# Nanobody replacements against a bacterial ferredoxin

Target, a bacterial ferredoxin: MRLYADDSKCSGCRACLVACSLHLFGENNPKKAALAIVPHFPAPGTFEVQVCTQCGDCTEVCPVDAIHQNEKGAYYVDPDECTLCMACVDECPESVIFTRPDVDYVWECDACGDCVDVCGPGALWIAEREEV

Starting nanobody, numbered sequentially along the chain: QVQLQESGGGLVQAGGSLRLSCTYSGQIHHIFAFGWFRQAPGKERETVATIQRRKESTQYADAVKGRFTISRDNAKDTVYLEMNSLKPEDTAVYYCASTDDYYYYYEYDNWGQGTQVTVSS

Co-folded model of the target and the binder:
């Protein structure tokens, strides 16, 4: 299972970031979310929605094996095992493994789907990871 | 604490080309994106181009599309701005900047000192 996005439907309201941070941290803090809403500056009102593709590259570079799969097959970082080495942050091709100076572990999308429930335009959904 | 240093500015005739470089150091693992900005005398600073540190995602101001190219070399910790078909209106101080996130529109937290680009007619 993974999160999918359709950028063309995104309104930039960022409600998804709040839902995600509540799920991951119990906090209303959009800087602690596990997806990115990137505004297009020459075309105001359009956005790029960056989400984890669940490719698993992060597991291959974690030196302490802190990255596991949940029951949905989605990758997540164990906060107790993470050593802040940043290898997975630097390796992520989608730039969706997140850090903050005040958090002593890195985090990524665990495919919980709470952001889908708050996305009014329907820009987000959870589905099986498709193979090409 | 990210340090940014621009180079490559100078005087060039209209229709000419320049390549700006921006070397970065410090706490680079937190960087989400880089940008090139410019400010002409008596004008507000404007965004020229942006690039994400890892994802191949670039954006350009309309005034520079097709003439300027932003790029990066993560092995050299360097961001570039290739400027072609330069016009006198491109004359400005050019700044390199970085941000750890995009939660507020175009918010960049770390700035270089700037490099002057002057395009003569």

All structures and outcomes here were computed, and none was tested experimentally.

## K55R and S57R

With K55R and S57R, predicted binding weakened sharply. In the starting binder's CDR2, Lys55 formed salt bridges with target Glu48 and Glu94, while Ser57 hydrogen-bonded to the same Glu48. The mutant could not be placed reliably. Two bulky arginines may have crowded this acidic patch despite their complementary charge. The starting design remained the reference.

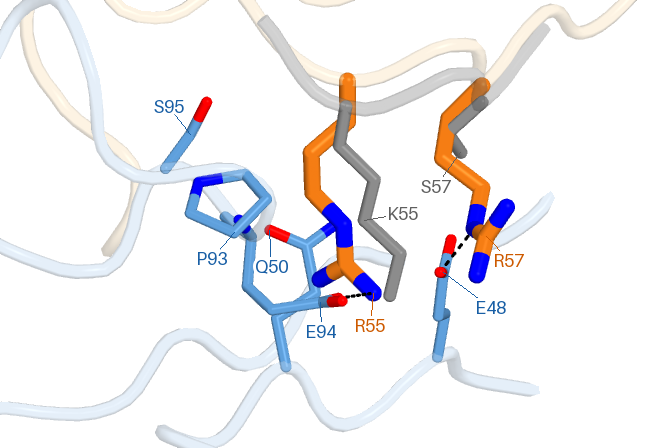
K55R and S57R near target Glu48, Gln50 and Glu94, with old side chains gray, new ones orange and target residues blue. Dashes in these pictures mark polar contacts in a single prediction; the text goes by what most predictions agree on, which may be fewer bonds.

## Q52N and K55R

The mutant carrying Q52N and K55R was predicted to bind far more weakly than the reference. Binder Gln52 had hydrogen-bonded to target Gln50, against which the binder's Lys55 also rested. Asparagine offers the same amide with less reach, but no dependable complex emerged to show which replacement mattered.

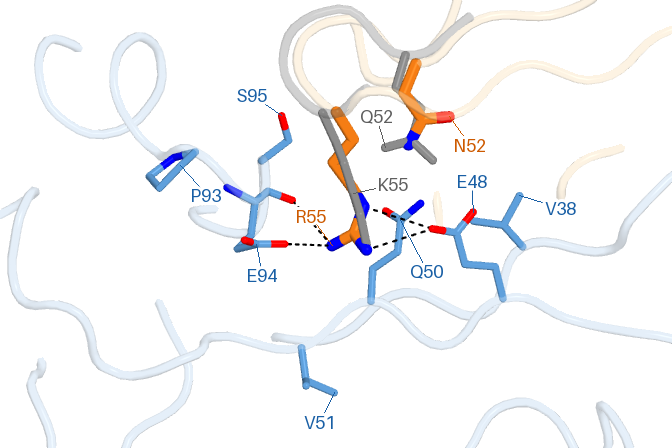
Q52N and K55R near target Glu48, Gln50 and Glu94.

## Y102L and Y104D

The computed verdict on Y102L with Y104D was that they made little difference. In CDR3, Leu102 kept the tyrosine's contact with target Val38 but lost target Pro39. Binder Tyr104 had only grazed target Lys31, and aspartate found no lasting partner. Both rings appeared dispensable here, and the reference stayed unchanged.

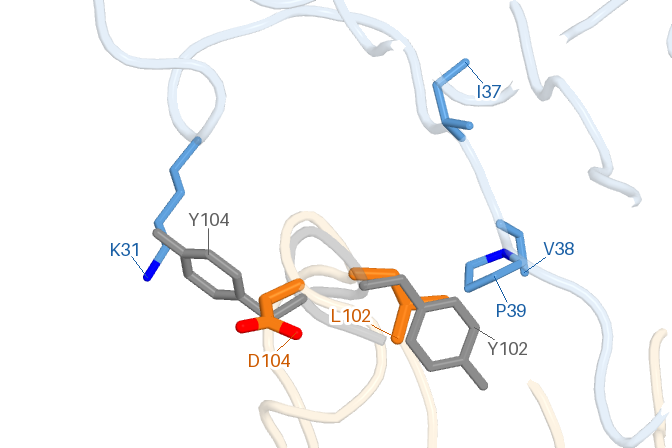
Y102L and Y104D near target Lys31, Val38 and Pro39.

## H30L, Q59M, D101Q and Y103V

The H30L, Q59M, D101Q and Y103V mutant was expected to bind more tightly than the reference. In CDR1, Leu30 exchanged a hydrogen bond to target Thr99 for broader packing along target Thr99, Arg100 and Pro101. Binder Met59 gave up glutamine's hydrogen bonds to the target backbone but still lay against target His40 and Phe41, rings that suit a flexible, nonpolar side chain.

In CDR3, Gln101 kept target Lys31, added target Leu17 and hydrogen-bonded to the backbone of target Leu35. Binder Val103 let go of that leucine, stayed against target Pro30 and Lys31, and made a backbone hydrogen bond to target Arg14. Other gains included a salt bridge from binder Asp100 to target Arg100. No single replacement could be credited, and all four entered the new reference.

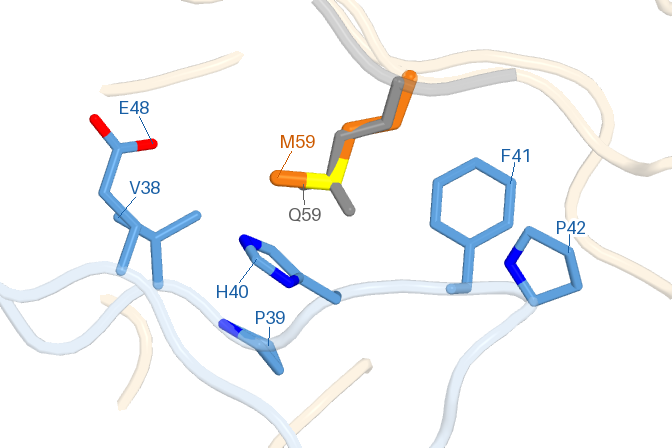
Q59M near target Pro39, His40 and Phe41.

## K55R and V103Y

The predicted effect of K55R with V103Y was much weaker binding. Binder Arg55 kept both salt bridges and added a hydrogen bond to target Gln50, while binder Tyr103 lost touch with target Lys31. The binder's Phe32 also lost target Ser95, and its Arg54 lost bonds to target Glu91 and the target Asp90 backbone. The larger side chains may have disturbed the surrounding fit.

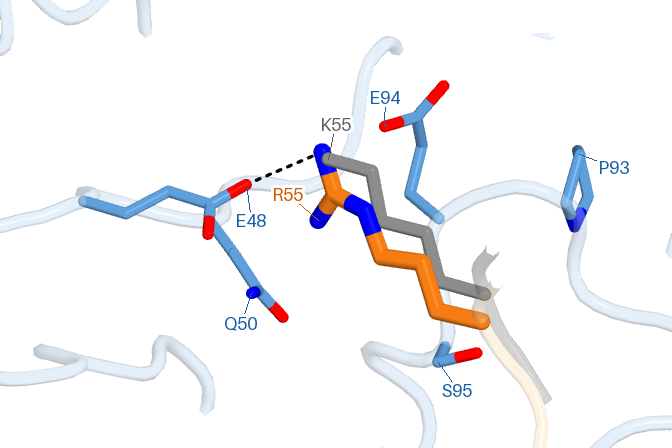
K55R near target Glu48, Gln50 and Glu94.

## R53H and Y105E

With R53H and Y105E, predicted binding improved. Binder Tyr105 had rested on target Phe47, whereas Glu105 reached target Pro39 as well. Binder His53 gave up arginine's salt bridge to target Asp90, and the neighboring Arg54 gained packing against target Val89 while losing its bonds to target Glu91 and the target Asp90 backbone.

These contacts did not clearly explain the gain. The Arg54 losses had also appeared in the preceding mutant, so they alone were unlikely to explain that decline. Both replacements were carried into the new reference.

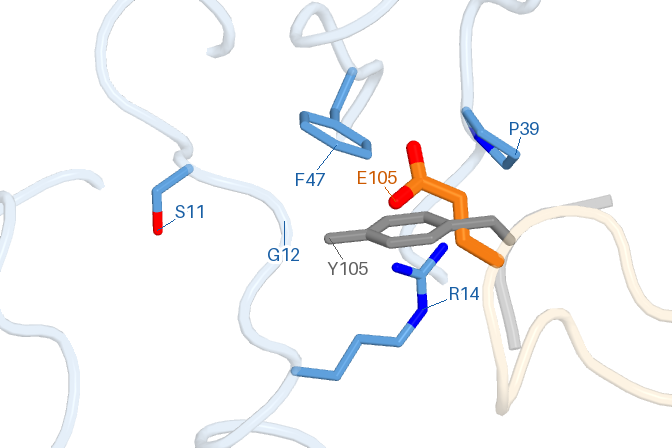
Y105E near target Arg14, Pro39 and Phe47.

## M59Q and Y106V

The binder with M59Q and Y106V was computed to bind more weakly than the reference. Its Gln59 retained the packing and recovered a hydrogen bond to the backbone of target Phe41, but its Val106 lost tyrosine's contact with target Pro39. Losing a ring against proline, or a nonpolar partner for phenylalanine, may have outweighed the added bond.

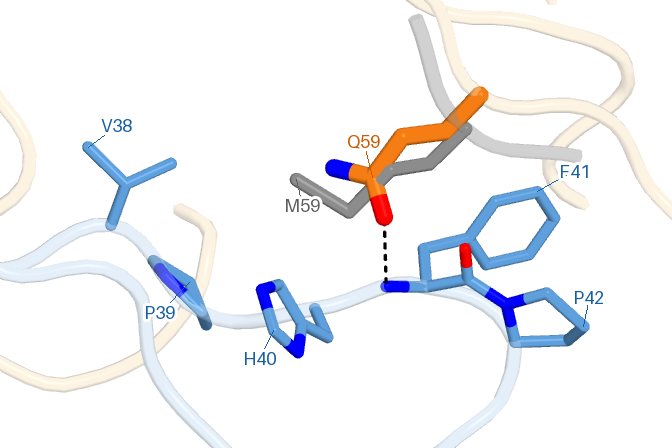
M59Q near target Pro39, His40 and Phe41.

## Q52N and K55R on the updated reference

On this background, Q52N with K55R was predicted to be highly detrimental. In the reference, Gln52 still bonded to target Gln50, and Lys55 still bridged target Glu48 and Glu94. The mutant again lacked a trustworthy placement, suggesting that the gains elsewhere could not compensate for altering this pair.

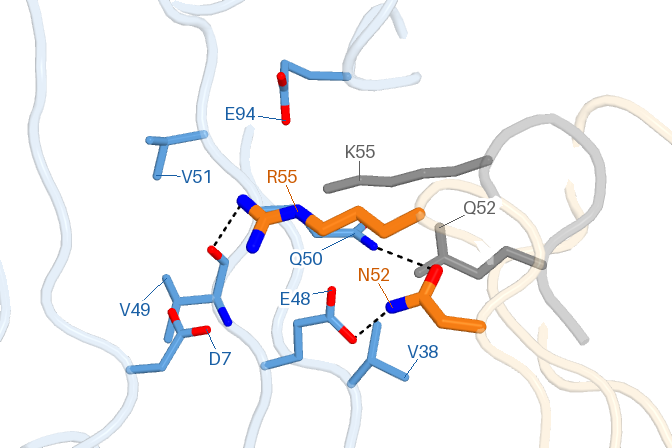
Q52N and K55R near target Val38, Glu48, Gln50 and Glu94.

## L30H, S57R, M59Q and Q101Y

The L30H, S57R, M59Q and Q101Y mutant was expected to bind far less tightly than the reference. Binder His30 and Gln59 regained their original hydrogen bonds, and binder Arg57 formed a salt bridge with target Glu48. However, binder Tyr101 lost glutamine's hold on target Lys31 and Leu35.

Links from binder His29, Asp100 and Asp109 to target Asp90, Arg100 and Lys31, respectively, also disappeared. The new polar contacts apparently did not repay these losses.

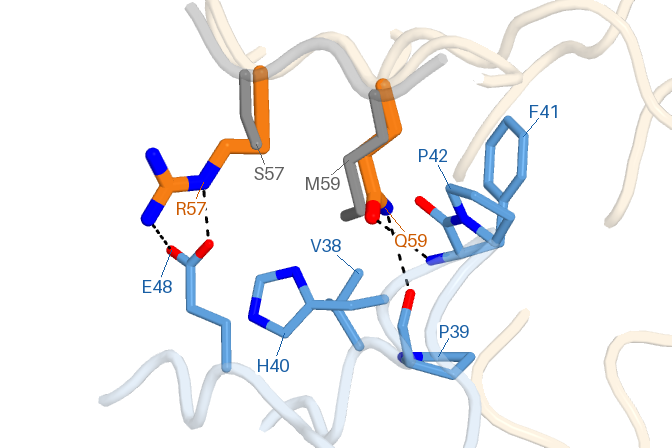
M59Q and S57R near target His40, Phe41 and Glu48.

## K55R, M59Q, V103Y and E105Y

The modelled effect of K55R, M59Q, V103Y and E105Y together was much weaker binding. Binder Arg55, Gln59 and Tyr103 all added hydrogen bonds, but binder Tyr105 lost target Pro39, and binder Gln101 and Asp109 both lost target Lys31. Extra hydrogen bonds were again a poor guide, and the looser hold on that lysine may have mattered more.

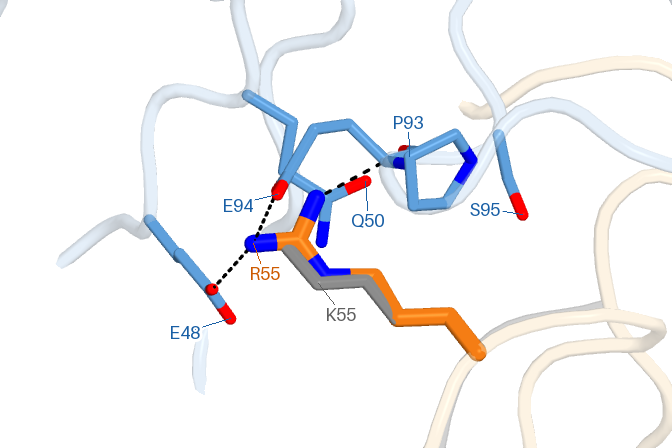
K55R near target Glu48, Gln50, Glu94 and Ser95.

## R54P and Y106K

With R54P and Y106K, predicted binding fell steeply, and the binder's position became uncertain. Its Arg54 had packed against target Val89, formed a salt bridge with target Asp90 and made a backbone hydrogen bond to target Ser95. Proline lacks both the charge and a backbone NH, while lysine at binder position 106 removed the ring resting on target Pro39. Either could have contributed.

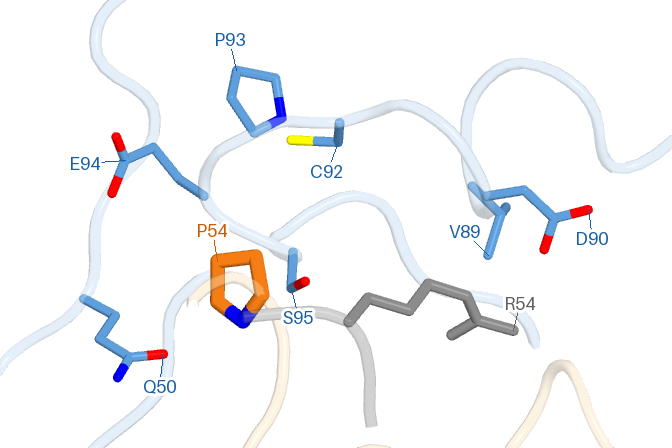
R54P, laid onto the reference pose, near target Val89, Asp90 and Ser95.

## T50S, D100P, Y102W and E105D

The computed verdict on T50S, D100P, Y102W and E105D was unfavorable. Binder Ser50 only brushed target Phe41, and binder Pro100 lost the salt bridge to target Arg100. Binder Trp102 kept its packing but lost the backbone hydrogen bond to target Arg14. The shorter binder Asp105 paired with that arginine instead of lying against target Pro39 and Phe47. Binder Asp109 also lost its salt bridge, so the one new charge pair probably cost more than it supplied.

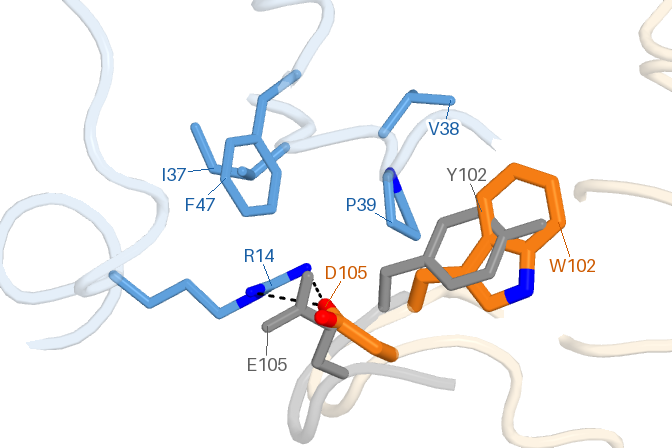
Y102W and E105D near target Arg14, Val38, Pro39 and Phe47.

## L30Y and Y106F

The L30Y and Y106F mutant was expected to bind less tightly than the reference. Its Tyr30 extended to target Met86, and its Phe106 to target Phe41. Yet binder His29 and Arg54 each lost an interaction with target Asp90, and binder Gln101 lost its bond to target Leu35. The broader packing may have shifted these other contacts.

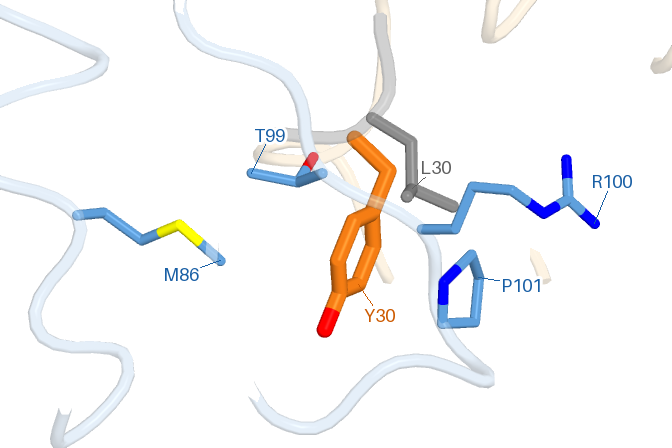
L30Y near target Met86, Thr99, Arg100 and Pro101.

## F32Y and K55A

The predicted effect of F32Y with K55A was far weaker binding, with no reliable complex. Binder Phe32 had sat against target Ala36, Val38 and Phe98, a nonpolar patch where a hydroxyl could be costly to bury. Alanine at binder position 55 removed the charge behind two salt bridges. The two effects could not be separated.

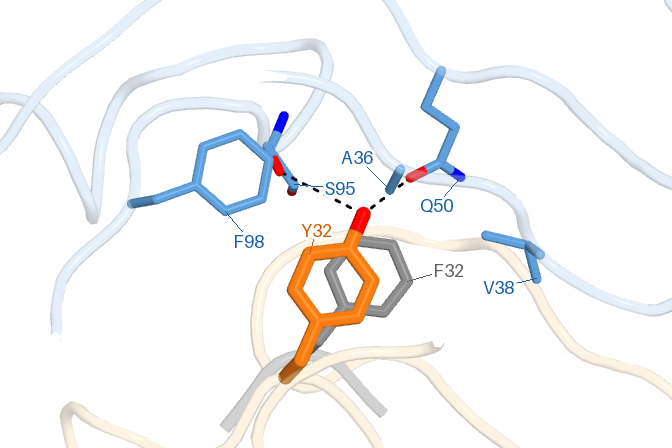
F32Y near target Ala36, Val38 and Phe98.

## F32Y, R54Y, S57K and Y102N

With F32Y, R54Y, S57K and Y102N, modelled binding weakened greatly. Besides adding the hydroxyl at binder position 32, these replacements removed a charged partner of target Asp90, put another positive charge near binder Lys55, and took away the ring covering target Val38 and Pro39. Without a credible bound structure, the cause remained unresolved.

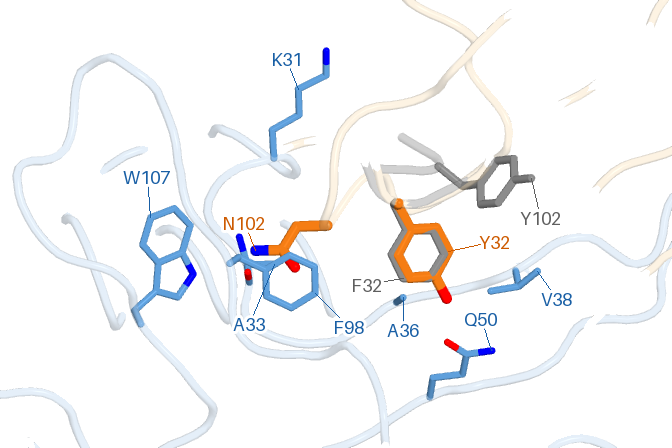
Y102N and F32Y, laid onto the reference pose, near target Ala36, Val38 and Phe98.

## The resulting design

The best design carried H30L, R53H, Q59M, D101Q, Y103V and Y105E. It was predicted to bind far better than the start, with moderate confidence in its interface.

Final sequence: QVQLQESGGGLVQAGGSLRLSCTYSGQIHLIFAFGWFRQAPGKERETVATIQHRKESTMYADAVKGRFTISRDNAKDTVYLEMNSLKPEDTAVYYCASTDQYVYEYEYDNWGQGTQVTVSS

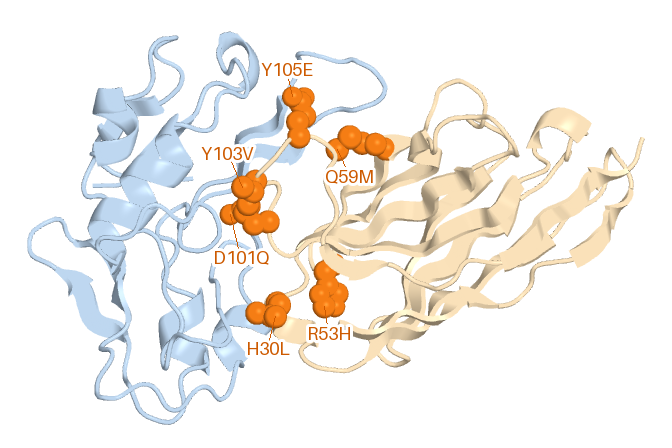
The final complex, with the target pale blue, the binder pale orange and side chains that differ from the start as orange spheres.

## What the predictions favored

The predictions favored a CDR2 matched to the target's acidic and polar residues: binder Lys55 for target Glu48 and Glu94, binder Arg54 for target Asp90, and binder Gln52 for target Gln50. Nonpolar side chains accompanied these, with binder Leu30 along target Thr99 to Pro101, binder Phe32 on target Ala36, Val38 and Phe98, and binder Met59 on target His40 and Phe41.

In CDR3, the favored design paired Asp100 and Asp109 with target Arg100 and Lys31. It set the amide of its Gln101 by target Leu35 and its compact Val103 by target Pro30, while its Tyr102, Glu105 and Tyr106 surrounded target Pro39.

The predictions argued against replacing binder Lys55, even with arginine, and against losing Arg54, adding positive charge at 57 or placing tyrosine at 30 or 32 in the binder. Each preference was inferred from mutants with several replacements. Overall, preserving the existing network fared better than adding hydrogen bonds or larger rings at its expense.